# A Two-Helix Minibinder Against Ribosome Hibernation Promoting Factor

Next to last in the target's chain sat an arginine that offered a binder a charged tip, a greasy stem and a backbone ready to hydrogen-bond. That target was ribosome hibernation promoting factor, and its partner was a 74-residue minibinder.

The target: MNTSVRFKNLEPSDALKSYVREKLDRMEKYFNGPAEASVVLSIEKFRHSAEINIMGDRLTINGKEETEEMYSAIDMVLDKLEVQIKKNKQKSRAFRSKGKTGSRASDQGGDEVSGQPRVRVQHIEYKPMDVDEAVMQMDLINNSFLVFTNARTETVNVLYRQKDGNYGLIQPRA

The starting binder: SGGEEEERERRIEQLEHRLDQLESLEFQLEFQIQFYRRYPSPENEEDANELEQDLELVRQFIEEVEEKLRRARQ

Modelled complex:
């Protein structure tokens, strides 16, 4: 599987590259056509983070894990991705969807939960939120854009104010 | 005196976190665009074009946060 590995705030390591590539190569069996992976390995203070994205068979799979040890972070995210791949493979076998026209990995209707009891939190911006919560934050603060972690997709999204006064949402394709 | 410095450092930390999130999103969009262009089809080219518009906006937002961060660090 074609795999690009990026190191952020740590020295590149051939051992880590080989480890993650070897594990990803064992996942190639789940794909019928070409599949590619993108890996970002990073350290912030003492938190080791592994973020992995895979594309193939009209699937986009992503995950991120943080631990105190890089090999552990890599193992955890790969286990998470394998579960996602198996789940999506079962769905794709049941029905093959054609044409993803005009959809920007469209919001999957993640209006799961609202009305969390909040009194006041100065660190709310670090907590994952759904799109409805992000809209409410935008209306209250009157910002031109809001960066947040989508609680449903676990990806970084940007909600922004368009010129026509409507909101736009930027997110990676699902 | 400590209150002002703590507030400035908190703002810097918030801006740094926001920038890190935007850079992660930028990287994800770039990866997806590259994949779609490497395996061309009318559908994949359309997807890449749409994501390129999103990437342009993300890069503008990165620049805005970088400028705010420079001012905060004076």
């Amino acid at each position: 599987m074609n795999t690009s590995v990026r190191f952020k705030n740590l020295e590149p390591s051939d051992a880590l590259k080989s480890y993650v590539r070897e594990k990803l190569d064992r996942m190639e069996k789940y794909f019928n056509g070409p599949a590619e992976a993108s890996v970002v390995l990073s350290i912030e203070k003492f938190r080791h983070s592994a973020e992995i994205n895979i594309m193939g068979d009209r699937l986009t799979i992503n995950g991120k894990e943080e631990t105190e040890e890089m090999y552990s972070a890599i193992d955890m995210v790969l286990d998470k991705l394998e579960v996602q791949i198996k789940k999506n493979k079962q769905k794709s076998r049941a029905f093959r969807s054609k044409g993803k026209t005009g959809s920007r990995a469209s919001d999957q209707g993640g209006d799961e939960v609202s009305g969390q009891p909040r009194v006041r939190v100065q660190h709310i911006e670090y907590k994952p939120m759904d799109v409805d919560e992000a809209v409410m934050q935008m209306d209250l603060i009157n910002n031109s854009f809001l960066v947040f972690t989508n609680a449903r997709t676990e990806t970084v999204n940007v909600l922004y104010r368009q010129k026509d006064g409507n909101y736009g949402l930027i997110q990676p394709r699902a | 005196s400590g209150g002002e410095e703590e507030e400035r450092e908190r703002r810097i930390e918030q801006l740094e976190h926001r920038l890190d999130q935007l850079e992660s999103l930028e990287f994800q969009l770039e990866f997806q665009i590259q994949f779609y262009r490497r395996y061309p089809s009318p559908e994949n080219e359309e997807d890449a074009n749409e994501l390129e518009q999103d990437l342009e906006l993300v890069r503008q937002f990165i620049e805005e946060v970088e400028e705010k961060l420079r001012r905060a660090r004076q």

Every structure here was predicted, and every change in binding was computed from those structures rather than measured.

The binder's first helix ran from target Val147 across the strands bearing Ser38 and Met55. Its second helix came back past that arginine, Arg173, toward target Ile170 and Phe145. In each round, a script mutated the best design so far, which we'll call the template.

## Around Pro172 and Arg173

Round 1 combined Leu25→Arg and Tyr36→Pro in the first helix with Tyr39→Phe in the loop. The variant was predicted to bind far worse and could not be placed reliably. Leu25 had rested against target Val156 and Pro172, Tyr36 had met Met55, and Tyr39 had hydrogen-bonded to Glu36. A buried charge, a helix-breaking proline or a missing hydroxyl could each have done harm.

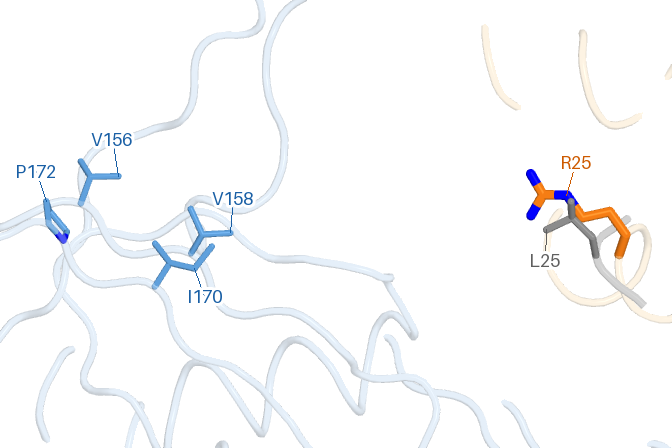
Leu25→Arg near target Val156 and Pro172, with the old side chain gray, the new one orange and target residues blue. Each close-up shows one of several predicted models, with close polar atoms joined by dashes; some don't hold up in repeat predictions, and the text doesn't count them.

In round 2, the second helix took Glu50→Ile and Leu51→His, and predicted binding was much worse. Glu50 had lacked a lasting partner, while Leu51 had leaned on target Arg173. Histidine may have suited the arginine's stem poorly, but with paired mutations and no trustworthy structure, the cause stayed open.

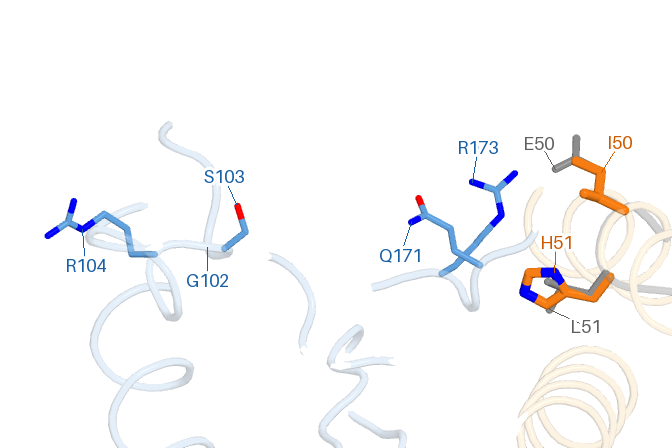
Leu51→His and Glu50→Ile, shown with target Gln171 and Arg173.

## The Phe145 patch and the Met55 edge

Round 3 made a single mutation, Phe61→Asn, late in the second helix. This design was predicted to bind far worse. The ring had nestled among target Phe145, Val158 and Tyr160, whereas asparagine found no stable partner. The binder shifted, and its first helix lost contacts with target Tyr126 and Val147, suggesting that the ring had anchored this whole end.

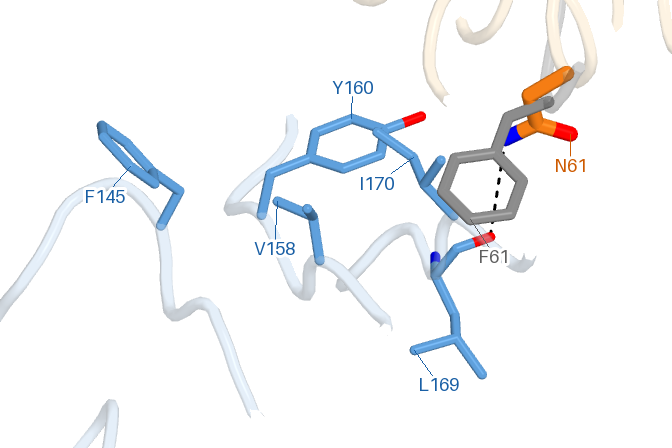
Phe61→Asn beside target Phe145, Val158 and Tyr160.

Asp20→Tyr, Gln53→Glu and Phe61→Leu arrived together in round 4, and the model predicted far worse binding, with no dependable placement. Asp20, on the first helix, had formed a salt bridge with target Lys8, while Gln53 had held no steady contact. Leucine may have underfilled the aromatic patch, though losing the salt bridge could also have mattered.

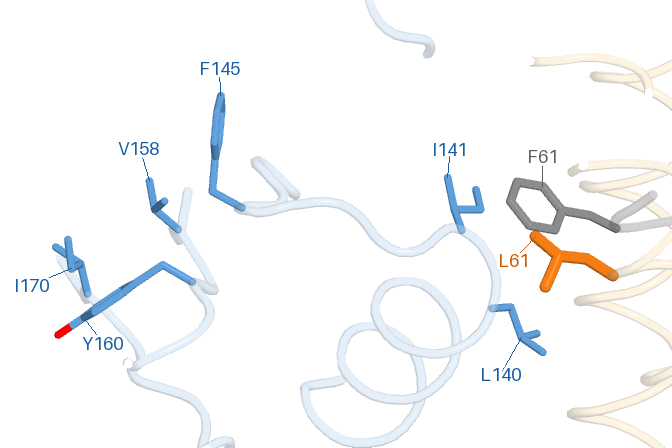
Phe61→Leu with target Phe145, Val158, Tyr160 and Ile170.

Round 5 brought Phe35→Met, Phe61→Arg and Glu64→Lys. Again the design was expected to bind much worse, and its position was uncertain. Phe35 had covered target Glu36 and Met55, and Glu64 had only grazed Ser144 and Phe145. A charge in place of Phe61 was a plausible culprit, though it was not tested alone.

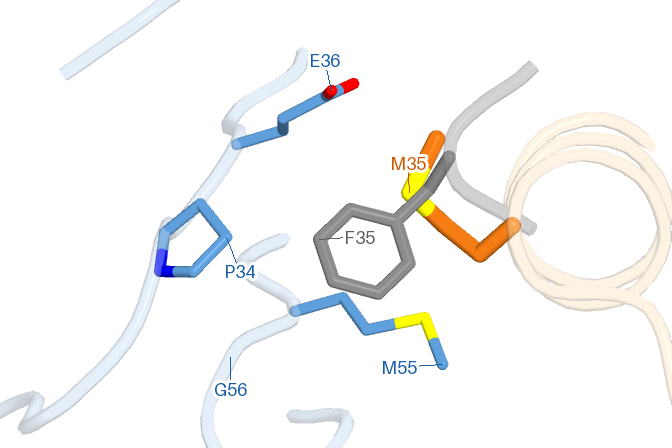
Phe35→Met near target Pro34, Glu36 and Met55.

## Along the second helix

Round 6 tried Asp47→Ile, early in the second helix, and the result was predicted to bind better. Aspartate had made salt bridges with target Arg58 and Arg173; isoleucine simply lay against Arg173. Why might that help? Exposed salt bridges compete with water and often earn little, while a branched hydrocarbon can shelter an arginine's stem. This design became the template.

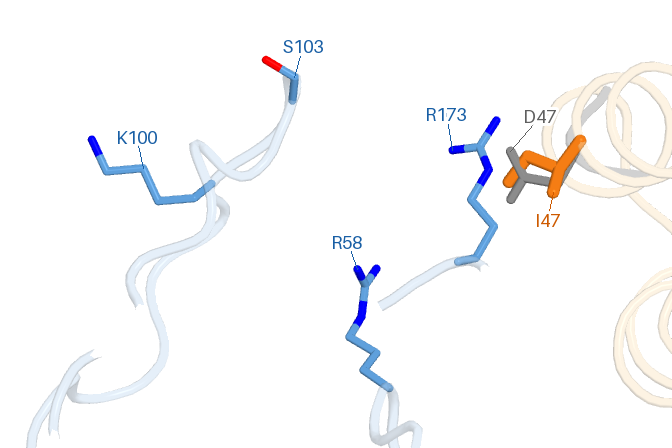
Asp47→Ile with target Arg58 and Arg173.

With Glu50→Leu and Glu64→Tyr, round 7 gave a design modelled to bind far worse. Tyr64 did settle against target Phe145. But in the new template Glu50 had formed a salt bridge with target Arg173, and that vanished, along with Leu51's contact there. The losses around the arginine may have outweighed the gain.

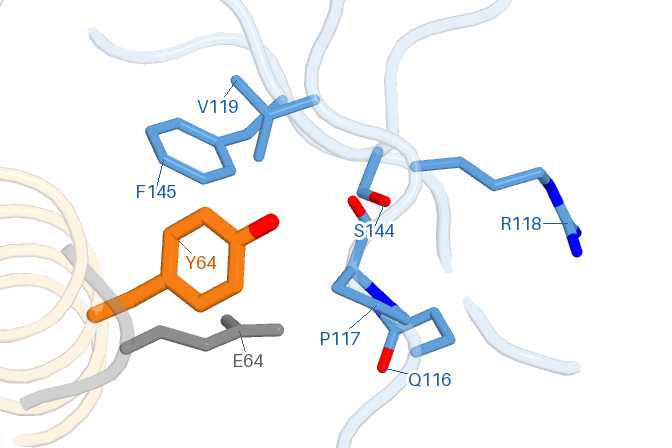
Glu64→Tyr beside target Ser144 and Phe145.

## The Ser38 strands and the Ile170 surface

Round 8 introduced Phe31→Asn in the first helix. Predicted binding became far worse, and no reliable complex emerged. The ring had spread over target Glu36 through Ser38 and Asn53 through Met55. In this template, a small amide apparently could not replace that coverage.

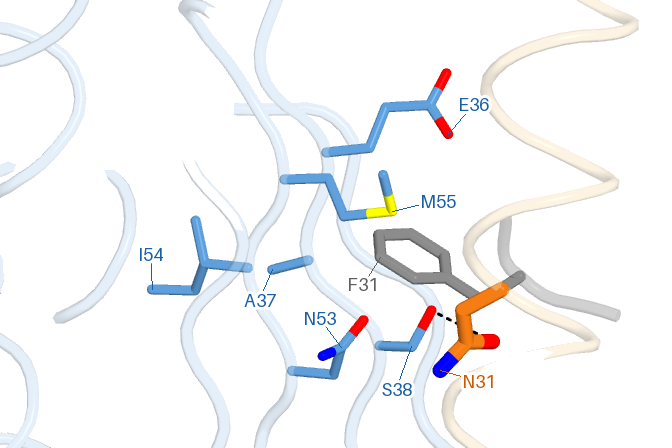
Phe31→Asn over target Glu36, Ser38, Asn53 and Met55.

Leu57→Glu, in the second helix, made up round 9 and was predicted to bind worse. Leucine had touched both Tyr160 and Ile170 on the target, while glutamate kept only Ile170. A carboxylate probably made a poor neighbour for this largely nonpolar surface.

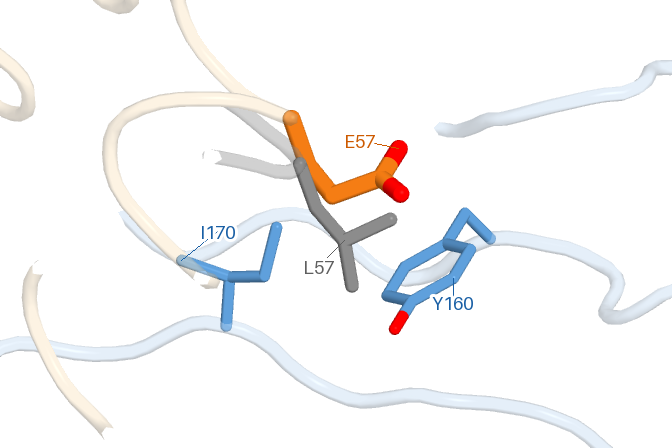
Leu57→Glu next to target Tyr160 and Ile170.

Round 10 joined Arg38→Asp, Leu57→Tyr and Phe61→Pro. The prediction was for much worse binding, without a credible placement. Arg38 had paired with target Glu36, which aspartate would tend to repel. Tyrosine added bulk near target Tyr160, and proline removed the Phe61 ring while likely distorting the helix. Their effects could not be separated.

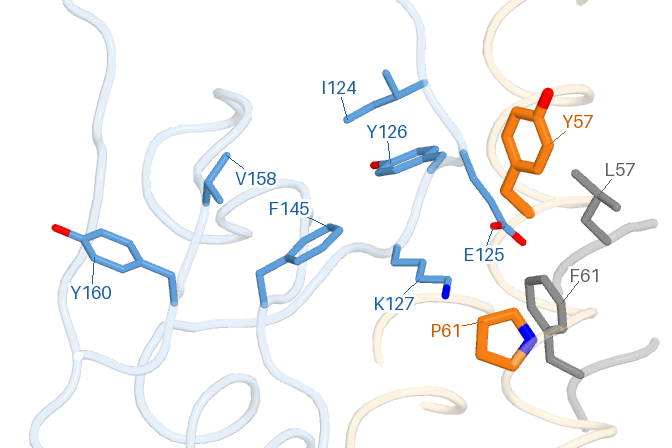
Phe61→Pro and Leu57→Tyr with target Phe145, Val158 and Tyr160.

In round 11 came Phe31→Leu, Phe35→Asn and Ile47→Leu, a set also predicted to bind far worse. Both rings beside target Met55 were gone, and the side chain facing Arg173 had changed shape. Thinner packing was a reasonable guess, but the modelled complex was too uncertain to confirm it.

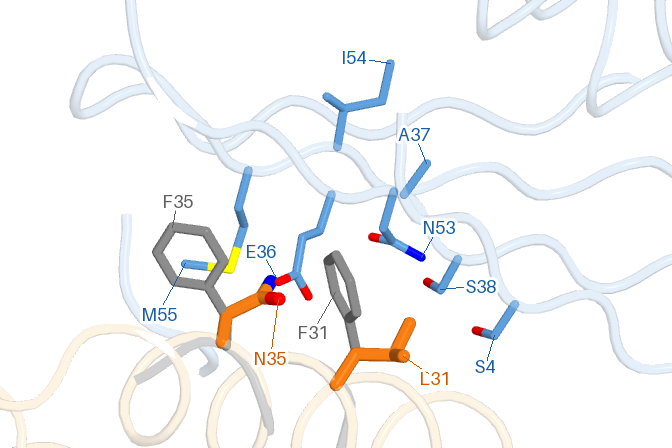
Phe31→Leu and Phe35→Asn, laid onto the template's pose, with target Glu36, Ser38 and Met55.

Round 12 paired Phe31→Asn with Asp54→Asn. This design was predicted to bind better and became the template. Asn31 hydrogen-bonded to target Ser38 and sat against Asn53, while binder Gln34 gained a hydrogen bond to target Glu36. On the second helix, Asn54 touched target Ile170, just as aspartate had.

Only Asp54→Asn separated this design from round 8, so it made the difference when Asn31 was present. Perhaps a neutral amide was easier to bury beside isoleucine; the contacts at that position did not explain it.

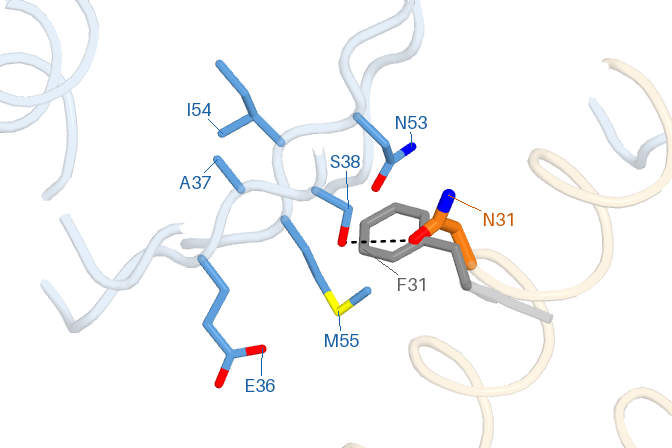
Phe31→Asn among target Glu36, Ala37, Ser38 and Asn53.

## The two ends of the interface

Arg18→Gln, Asn44→Arg and Gln53→Glu formed round 13, and the model predicted better binding. Gln18 kept the first helix's contact with target Val147, and Glu53 stayed unengaged. Arg44, where asparagine had lacked a steady partner, made a salt bridge with target Asp57. That pairing may have helped, though no mutation was isolated. All three were carried into the template.

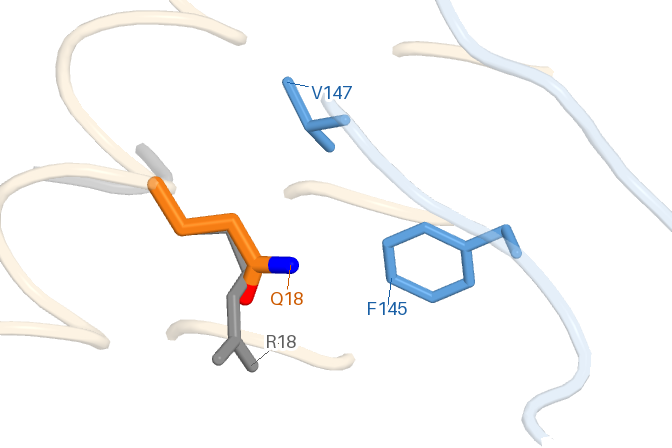
Arg18→Gln beside target Phe145 and Val147.

Round 14 tested Arg38→Gln, Asn54→Leu and Glu64→Asp. The variant was expected to bind far worse, and how it would sit was unclear. It gave up the charge facing target Glu36, put a hydrocarbon in place of the amide beside Ile170, and shortened the side chain reaching Phe145. Any of these might have contributed.

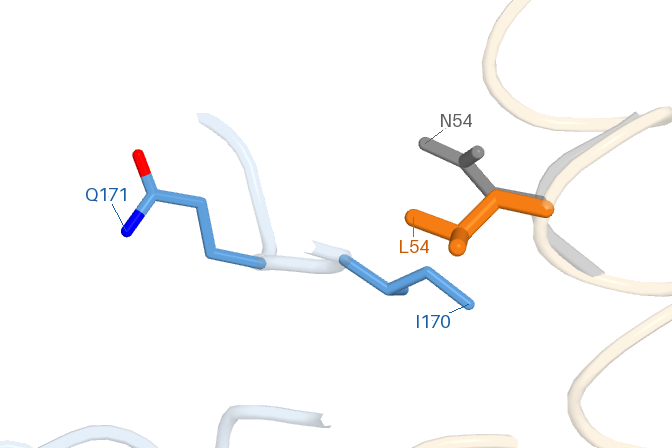
Asn54→Leu, laid onto the template's pose, with target Ile170 and Gln171.

## From Met55 across to Tyr160

Round 15 changed only Gln32→Met, in the first helix, and predicted binding got worse. Methionine still touched target Met55, Pro172 and Arg173, and even reached Ala174. But it could not make glutamine's hydrogen bond to the Arg173 backbone, which seemed to be worth more than the added surface.

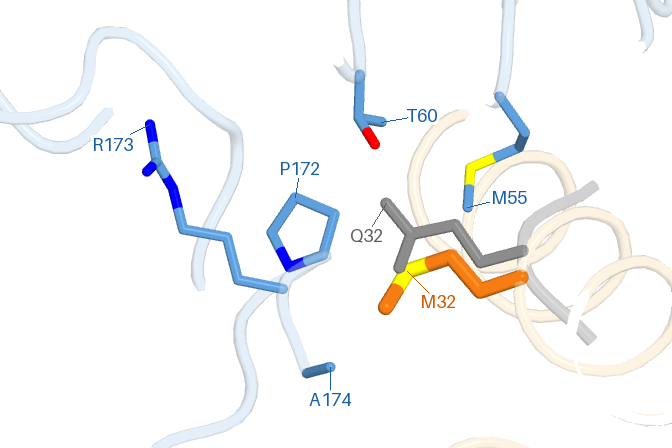
Gln32→Met with target Met55, Pro172, Arg173 and Ala174.

Asn31→Phe accompanied Gln32→Met in round 16, and the pair was predicted to bind far worse. The ring regained its broad footprint, but Asn31's hydrogen bonds to target Ser38 and the nearby backbone disappeared, as did Gln32's to Arg173. Since methionine alone had cost less, this template appeared to prefer asparagine at position 31.

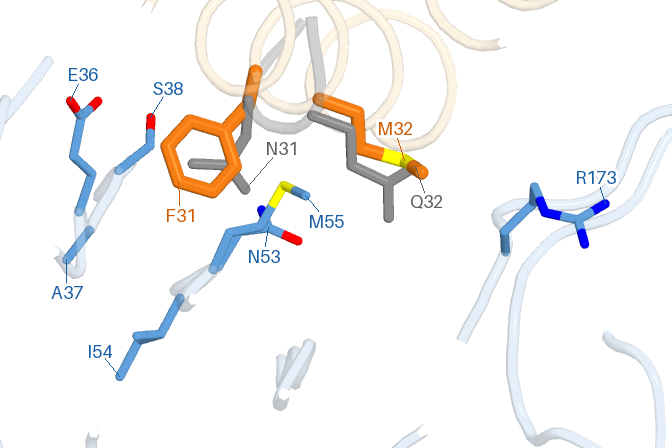
Asn31→Phe and Gln32→Met near target Ser38, Asn53, Met55 and Arg173.

For round 17, the mutations were Asp20→Ser, Gln32→Arg and Leu57→Gln, and computed binding was much worse. Ser20 gained a hydrogen bond to target Lys64. Arg32 kept the bond to the Arg173 backbone but left target Pro172, and Gln57 lost target Tyr160, as glutamate had. The lost packing offered a possible explanation, though no single mutation could be blamed.

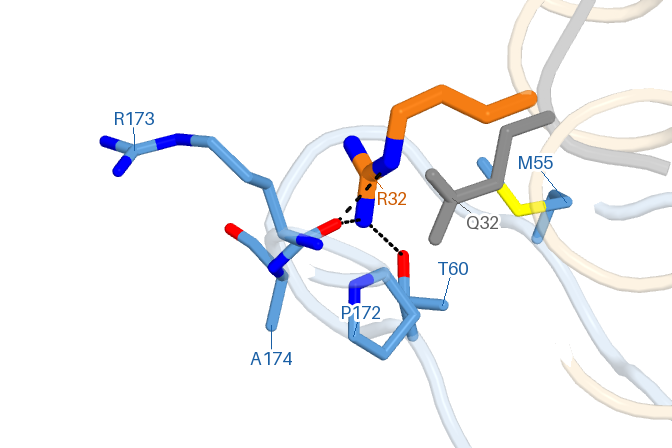
Gln32→Arg with target Met55, Pro172 and Arg173.

Round 18 made the swap Leu57→Ile, and the design was predicted to bind about as well as the template, which was kept. Isoleucine preserved the contacts with target Tyr160 and Ile170, although binder Glu64 slipped away from target Phe145. Either branched hydrocarbon seemed to serve here.

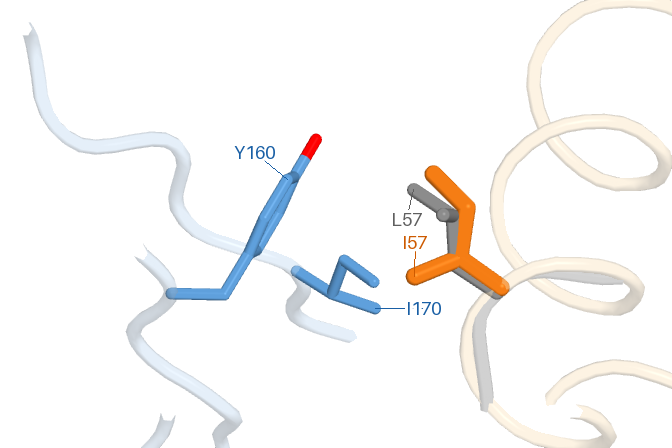
Leu57→Ile beside target Tyr160 and Ile170.

## The whole interface

The best design came from round 13 and was predicted to bind far better than the start, with a confidently modelled interface. It carried Arg18→Gln, Phe31→Asn, Asn44→Arg, Asp47→Ile, Gln53→Glu and Asp54→Asn.

Its sequence: SGGEEEERERRIEQLEHQLDQLESLEFQLENQIQFYRRYPSPEREEIANELEENLELVRQFIEEVEEKLRRARQ

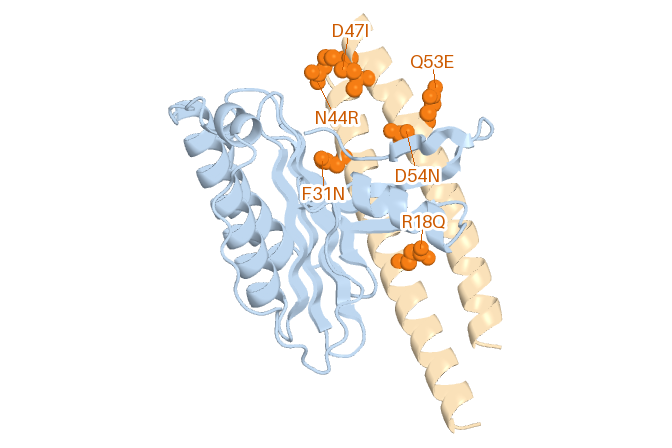
The final complex, with the target pale blue, the binder pale orange and side chains that differ from the start as orange spheres.

So what did this target want? The predictions favored an aromatic ring at binder position 61, against target Phe145, Val158 and Tyr160, and leucine or isoleucine at 57, against Tyr160 and Ile170. Beside target Arg173, they preferred isoleucine to aspartate at 47, and a glutamine at 32 that both packed and bonded to the backbone. Asparagine at 31, facing target Ser38, was favored only with neutral asparagine at 54.

Binder Leu25, Phe35 and Leu51 supplied further nonpolar contact, and Arg38 and Arg44 met target Glu36 and Asp57, though none was tested alone. The predictions argued against polar or charged side chains at 57 and 61, against trading the hydrogen bond at 32 for more surface, and, less directly, against proline within either helix.